# Reading a minibinder interface, one side chain at a time

Our target is 2-dehydro-3-deoxyphosphogalactonate aldolase from Pseudomonadota.

Here is its sequence: MTLTQRWQDTLATLPLVAILRGLGPDEALDVGDALISAGFKVVEVPLNSPQPFVSIEKLAAHLGDKAIVGAGTVLKLDDVQKLYDVGGQICISPNTNPEVIRFAKALGLISFPAFFTPTEAFAAIDAGADALKLFPAELAGPKGLKAVKAVLPRTLPVFPVGGVEPGNMKEFVAAGATGFGIGSSVYKPGDTPEIVHAKATAFVDAWNALKA

And here is our starting minibinder, 94 residues long: HERERAEAAREELLRVIRRFKREADSARLRNMADYMAVAADYHASKARNPREAMRSFMRFFRNLAAQNRLDPRIRDALRFEFSRIQEEYTGESS

Folding the sequences together gives this model.
Amino acid sequence: MTLTQRWQDTLATLPLVAILRGLGPDEALDVGDALISAGFKVVEVPLNSPQPFVSIEKLAAHLGDKAIVGAGTVLKLDDVQKLYDVGGQICISPNTNPEVIRFAKALGLISFPAFFTPTEAFAAIDAGADALKLFPAELAGPKGLKAVKAVLPRTLPVFPVGGVEPGNMKEFVAAGATGFGIGSSVYKPGDTPEIVHAKATAFVDAWNALKA
Amino acid sequence: HERERAEAAREELLRVIRRFKREADSARLRNMADYMAVAADYHASKARNPREAMRSFMRFFRNLAAQNRLDPRIRDALRFEFSRIQEEYTGESS
């Protein structure tokens, strides 16, 4: 399957992104395997993690077509280029920078920037973003998501990020969330692969129960 | 000096890209022009000399055209213009 096909399959089946802030290279493969065995298909390593491009390269090579691997906290064009060079496939940002978005698309990456306001959302759409993070989701809430989605293209994937738990996904889905970015609720530095697997499984089970 | 020549090559690339964007008949082609412009700026800013800048840009363009299945006539016209600039500022062909 092409990257585009794998991304569309992910959106249709399990649109959950594991945000592995603080992941180190020595644990990367074991944590990655735990996430994939639980059912996750998208793995993000924030660039404020230890040696993040080493971790991304290891994960991308090891997981292959089983996952879409990329970086979060991508703020500069140099970071987009480095991500591409190490085999990363998804470029995730906490902000809306049209040049970062355009350069990620130019390299054939999935572009997944954040927004909080309609102006940022439309700027990201114009630049070619494939999906948007609503960040921080704690501030917008499901009501804020519903309100902003009233003016966004209906088919645009929107992922709440920030404070997501298995127990609160239902209200965001009802408000129009396509999927979720999940950080500390699925991974914290020091978690064993077994702990990560258990946390990831709780999210997968909660998601599947919502879609049943 | 070499950085100034890389900047001059960048400006020539941008001139071709802007003309392509003005003549583009779809949002898809206009987006591709914007992607090329960002890449031209990036590779010029990172290169030590015009040869490195043009090699990196030409590799980028080849990948972009393939990924987007660019119409062969459009692809070849753009490649011709970019290759002419490469030869002018570096002495290298294609």

Every structure and binding outcome we discuss is computed rather than measured.

## 1. H43→Y

H43→Y, in the binder's second helix, is worth a look, because it greatly improves predicted binding. The histidine only grazes Q81 on a target helix, whereas the tyrosine packs against that glutamine and hydrogen bonds to it. Presumably the longer side chain, with its hydroxyl, reaches a partner that histidine cannot properly engage. Binder K46 gives up its packing against target D78, though their salt bridge remains. We keep Y43, and this design becomes the parent, meaning the best so far, on which we build the next change.

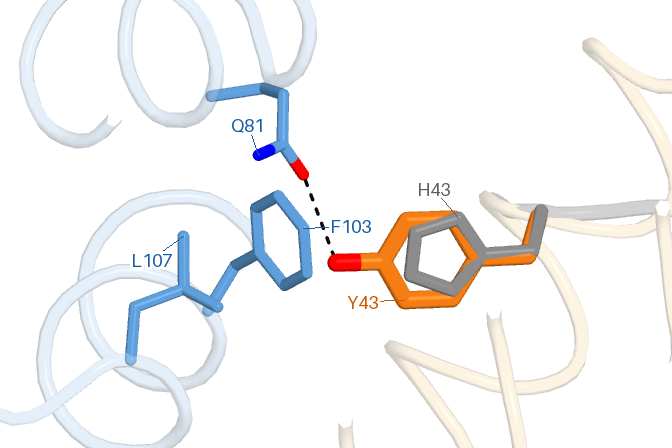
H43→Y, with the old side chain in gray, the new one in orange, and target Q81, F103 and L107 in blue. Each close-up shows one of several predicted models, with close polar atoms joined by dashes; a bond that most other predictions lack is treated as absent in the text.

## 2. V38→Y

Within the same helix, the V38→Y change sharply decreases predicted affinity. In the parent, this valine rests against target R102 and F103. With tyrosine, the binder cannot be placed confidently, so we have no new contacts to read. A reasonable guess is that the ring is too large for a space that suits a compact, branched side chain. We stay with valine.

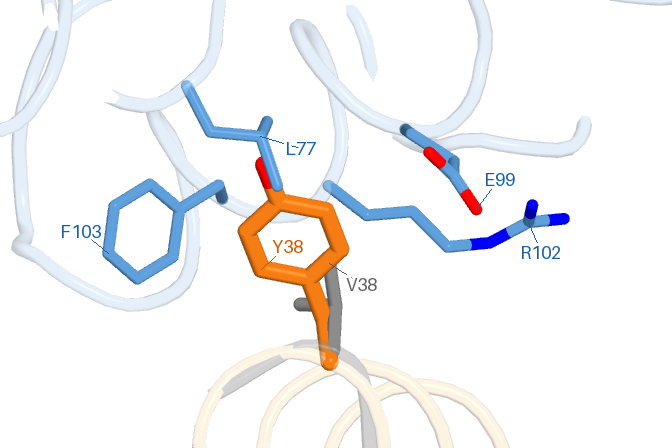
V38→Y laid onto the parent's pose, with target L77, E99, R102 and F103.

## 3. Y42→K

We would expect the Y42→K design to bind far more weakly than the parent. Consider how much this second-helix tyrosine does: it packs against target L77, D78, Q81 and F103, and hydrogen bonds to D78. You might imagine lysine pairing with that aspartate, but no reliable arrangement of the complex emerges. A flexible, charged chain is probably a poor substitute for the ring's broad surface. Y42 stays.

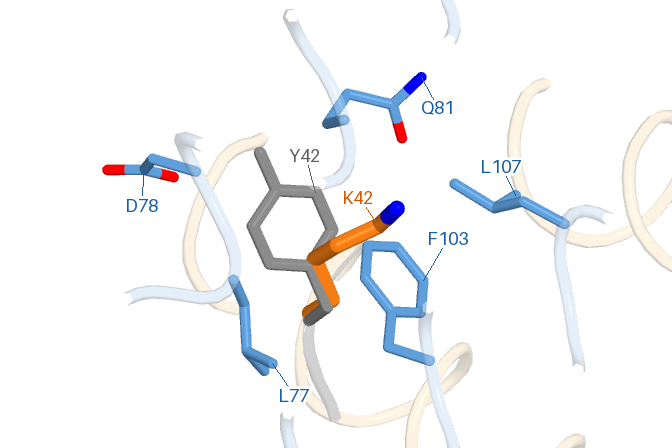
Y42→K laid onto the parent's pose, among target L77, D78, Q81, F103 and L107.

## 4. D34→W

Against the target, the D34→W form is predicted to perform much worse than the parent. The aspartate, earlier in the second helix, forms a salt bridge with target R102. Tryptophan removes the charge and adds a large ring, and the binder's placement becomes uncertain. Either effect could be responsible, and this design cannot separate them. We keep D34.

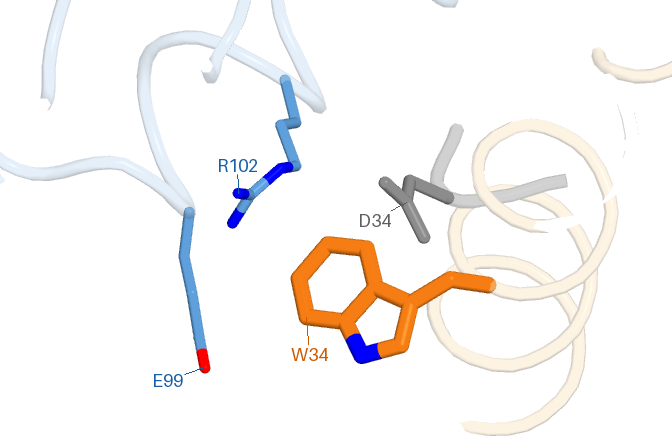
D34→W beside target E99 and R102.

## 5. Y43→Q

Next comes Y43→Q, and modelled binding drops steeply. The parent's tyrosine both packs against target Q81 and hydrogen bonds to it. Glutamine can make hydrogen bonds too, yet this design gives no trustworthy pose. That suggests a polar tip alone is insufficient, and that the ring's reach and rigidity matter. The parent is unchanged.

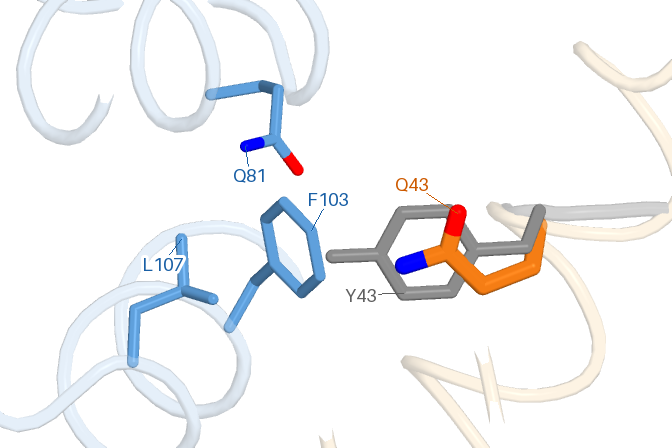
Y43→Q with target Q81, F103 and L107.

## 6. V38→S

The computed interface for V38→S is likely far worse than the parent's. Where valine sits against target R102 and F103, serine only brushes F103. It is smaller and polar, so it probably cannot supply the hydrophobic surface that suits a phenyl ring and the carbon stretch of an arginine. Simply being small does not appear to be enough here, and valine remains.

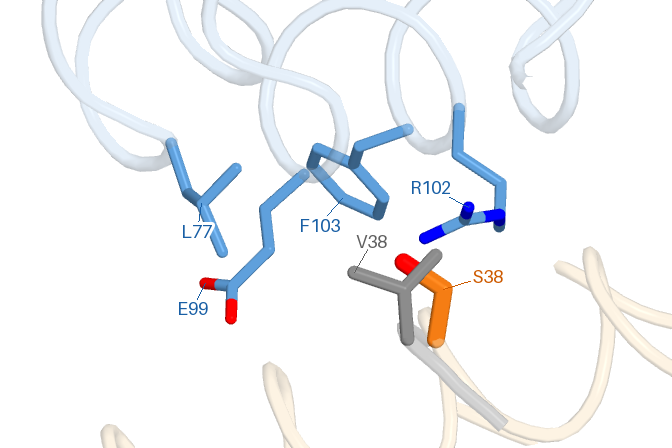
V38→S near target L77, E99, R102 and F103.

## 7. K46→L

K46→L deserves our attention, because it severely impairs predicted binding. This lysine, toward the end of the second helix, makes a salt bridge with target D78. Leucine cannot form that pair, and the complex no longer settles into a dependable pose. We can infer that this acidic spot prefers a positive partner to a hydrophobic one. We retain K46.

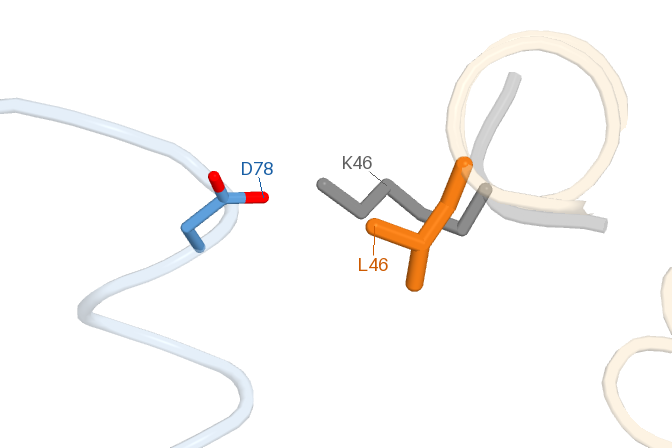
K46→L beside target D78.

## 8. A39→Q

In the middle of the binder's second helix, A39→Q greatly decreases expected affinity. The alanine makes only glancing contact with target F103, and with glutamine we get no confident placement. A residue that touches little need not have room to grow. The longer, polar side chain may crowd the target's phenylalanine, although we cannot confirm that without a pose. Alanine stays.

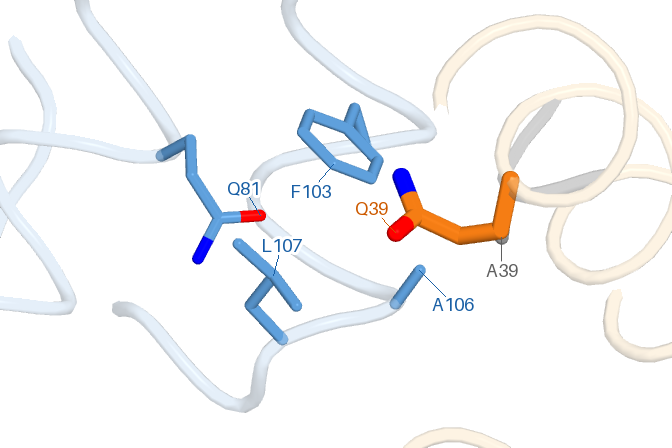
A39→Q laid onto the parent's pose, with target Q81, F103, A106 and L107.

## 9. V38→W

Compared with the parent, we would expect V38→W to bind much more weakly. Valine's packing against target R102 and F103 gives way to a complex too uncertain to interpret. Put this beside tyrosine and serine: two large aromatics and a small polar residue all fare badly. The simplest reading is that position 38 needs both modest size and hydrophobic character, so we hold on to valine.

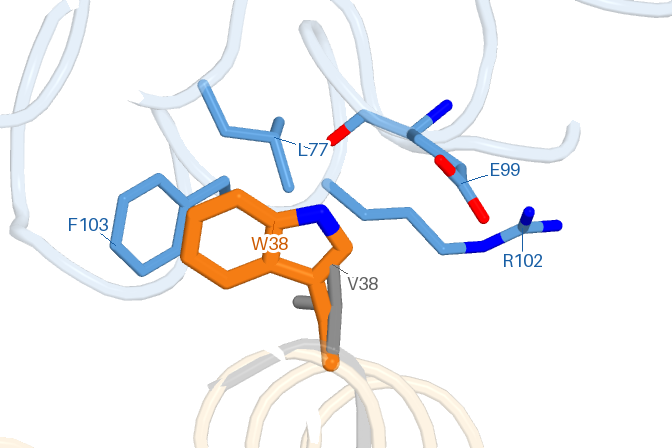
V38→W laid onto the parent's pose, near target L77, E99, R102 and F103.

## 10. M32→L

The M32→L form is predicted to perform better than the parent. Neither methionine nor leucine makes a consistent target contact from this second-helix position, so the contacts do not explain the gain. Leucine is less flexible and might steady the binder's own fold, but that is speculation. We carry L32 forward with Y43 as our new parent.

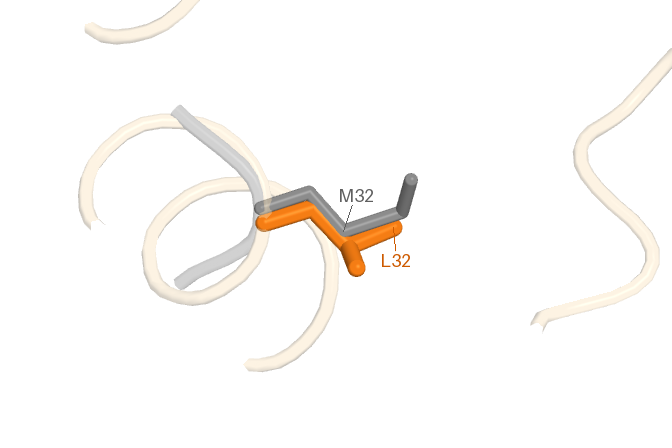
M32→L, with no target residue close enough to be drawn.

## 11. D34→Q

Now we try D34→Q, and binding falls sharply in the model. The salt bridge to target R102 dwindles to a faint touch. Elsewhere, two packing contacts of the current parent disappear: binder Y43 with target F103, and binder L64 with target A106. Since glutamine and tryptophan are both uncharged and both fare badly, the negative charge seems important, perhaps for seating the wider interface. D34 remains.

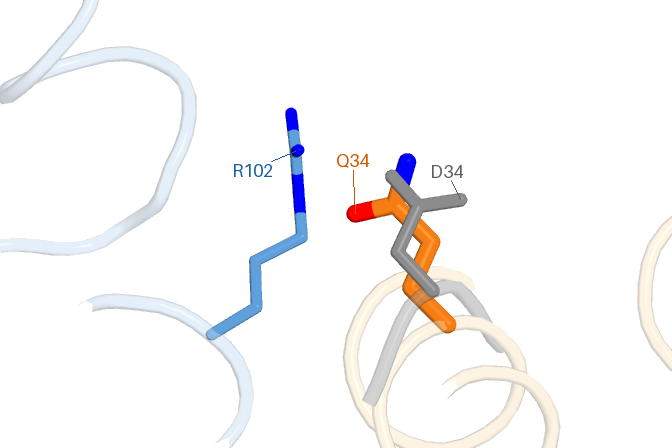
D34→Q beside target R102.

## 12. L64→V

For L64→V, in the binder's third helix, the predicted interface is likely much poorer than the parent's. Leucine packs against target A106, while the shorter valine scarcely reaches it. Binder Y43 also loses its packing against target F103. Alanine offers only a methyl group, so the binder probably has to supply the reach. Valine's lower preference for helices could contribute as well. We set this change aside.

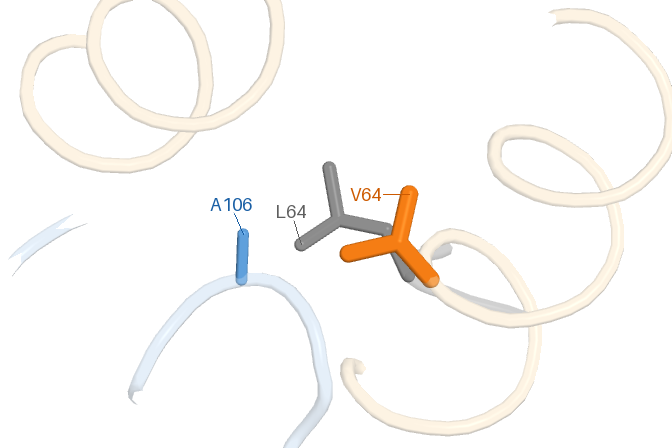
L64→V beside target A106.

## 13. Y35→L

Y35→L is worth examining, because it strongly impairs modelled binding. From the second helix, the tyrosine lies against target R102, K105 and A106 and hydrogen bonds to the backbone of target A127. Leucine packs against R102 and F103, and has no hydroxyl for that bond.

Notice that the neighbors shift too. Binder V38 leaves target R102 and F103 for E99, and binder F60 picks up target F103. The tyrosine thus seems to help hold the two surfaces in register, and we keep it.

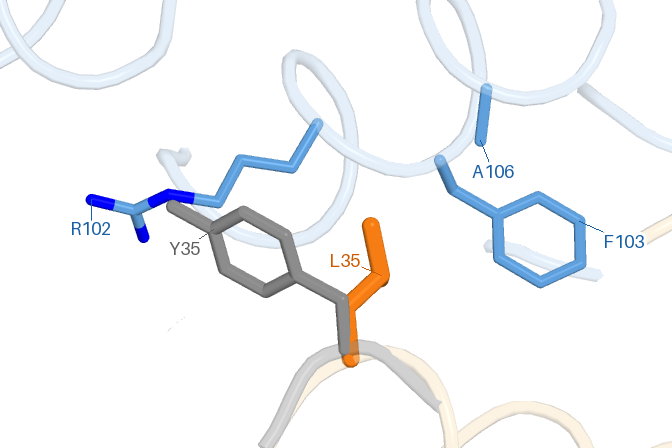
Y35→L, with the parent binder laid onto the new pose, near target R102, F103 and A106.

## 14. N63→H

Within the third helix, the N63→H change decreases predicted affinity. Asparagine just skims target Y84. Histidine packs against target Y84 and L107 and hydrogen bonds to the L107 backbone. So we have added contacts and a worse result, which those contacts do not explain. Burying a polar ring may cost more than it returns. We stay with N63.

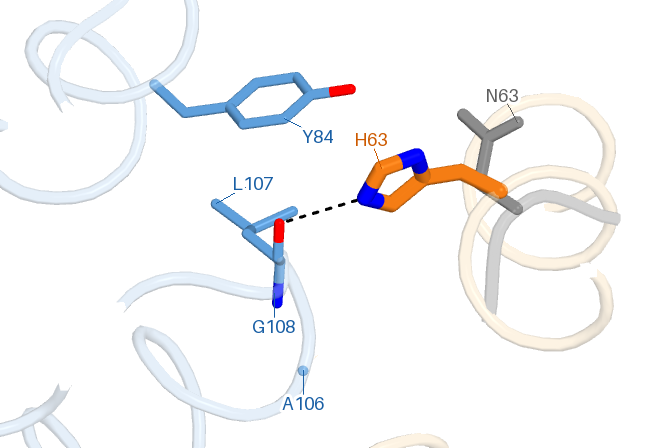
N63→H with target Y84, A106, L107 and G108.

## 15. L64→F

We would expect L64→F to bind more tightly than the parent. Both side chains pack against target A106, so the partner is the same. Plausibly the broader ring covers that small hydrophobic spot more fully. This fits the predicted order at position 64, with valine below leucine and leucine below phenylalanine. F64 joins L32 and Y43 in the new parent.

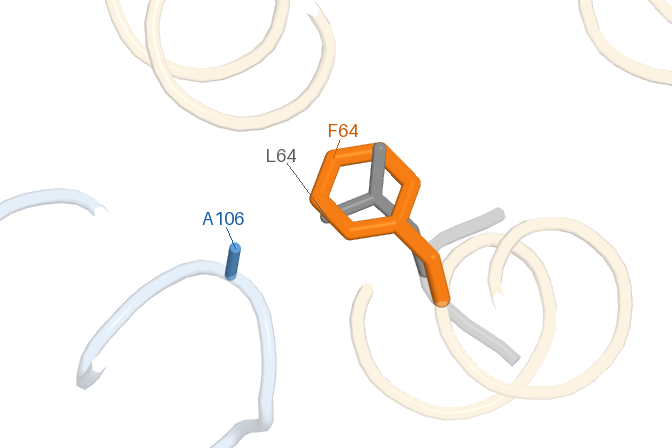
L64→F beside target A106.

## 16. F60→I

The F60→I form is computed to perform about on a par with the parent. This third-helix phenylalanine packs against target A106 and L107. Isoleucine keeps L107 and exchanges A106 for target Y84. One hydrophobic contact apparently compensates for the other, suggesting some freedom in shape here. With no clear gain, the parent keeps F60.

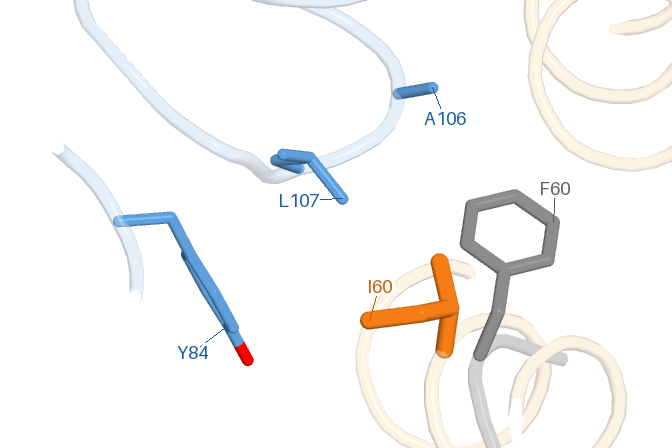
F60→I near target Y84, A106 and L107.

## 17. Y43→H

We try Y43→H, restoring the starting residue, and predicted binding drops. Tyrosine hydrogen bonds to target Q81 and packs against both Q81 and F103, whereas histidine again makes only slight contact with Q81. The tyrosine's reach therefore still seems useful with L32 and F64 present, and Y43 stays.

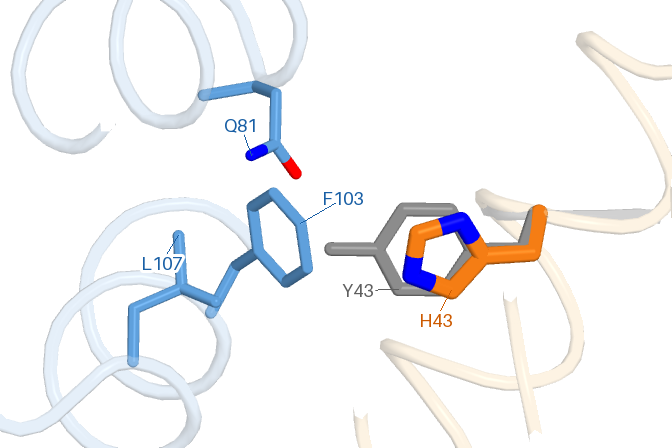
Y43→H with target Q81, F103 and L107.

## What this target wants from a binder

Our best design combines M32→L, H43→Y and L64→F. It is predicted to bind far better than the start, and its interface is modelled with confidence.

Here is its sequence: HERERAEAAREELLRVIRRFKREADSARLRNLADYMAVAADYYASKARNPREAMRSFMRFFRNFAAQNRLDPRIRDALRFEFSRIQEEYTGESS

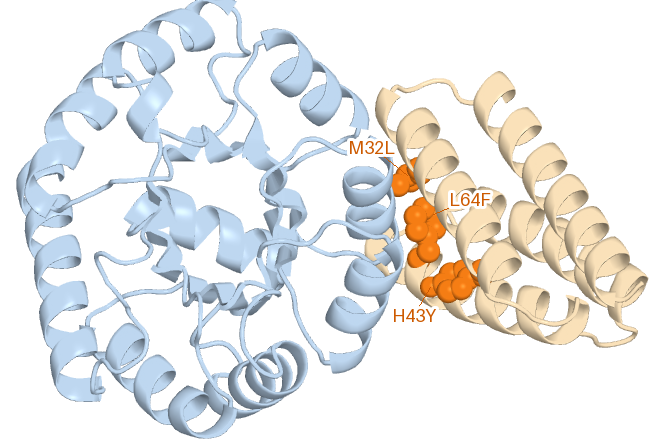
The whole final complex, with the target in pale blue, the binder in pale orange, and side chains that differ from the start as orange spheres.

The predictions favor a second helix with tyrosines at positions 35, 42 and 43, each combining packing with a hydrogen bond. Binder Y35 covers target R102, K105 and A106 and bonds to the A127 backbone. Binder Y42 and Y43 both pack against target Q81 and F103, and bond to D78 and Q81 respectively. Near target F103, the preference is for compact, nonpolar side chains, namely binder V38 and A39.

Complementary charges are favored on either side. Binder K46 pairs with target D78. Binder D34 outperforms both neutral replacements near target R102, although its salt bridge is not among the final model's main contacts.

On the third helix, the predictions favor substantial hydrophobic residues: phenylalanine at 64 against target A106, and either phenylalanine or isoleucine at 60 against target L107. Back on the second helix, leucine is preferred at 32, for reasons the contacts leave open.

The same predictions argue against replacing the interface tyrosines, neutralizing 34 or 46, putting a large ring or serine at 38, enlarging 39 to glutamine, or shortening 64. They also disfavor histidine at 63, which reminds us that extra contacts alone do not make a better design.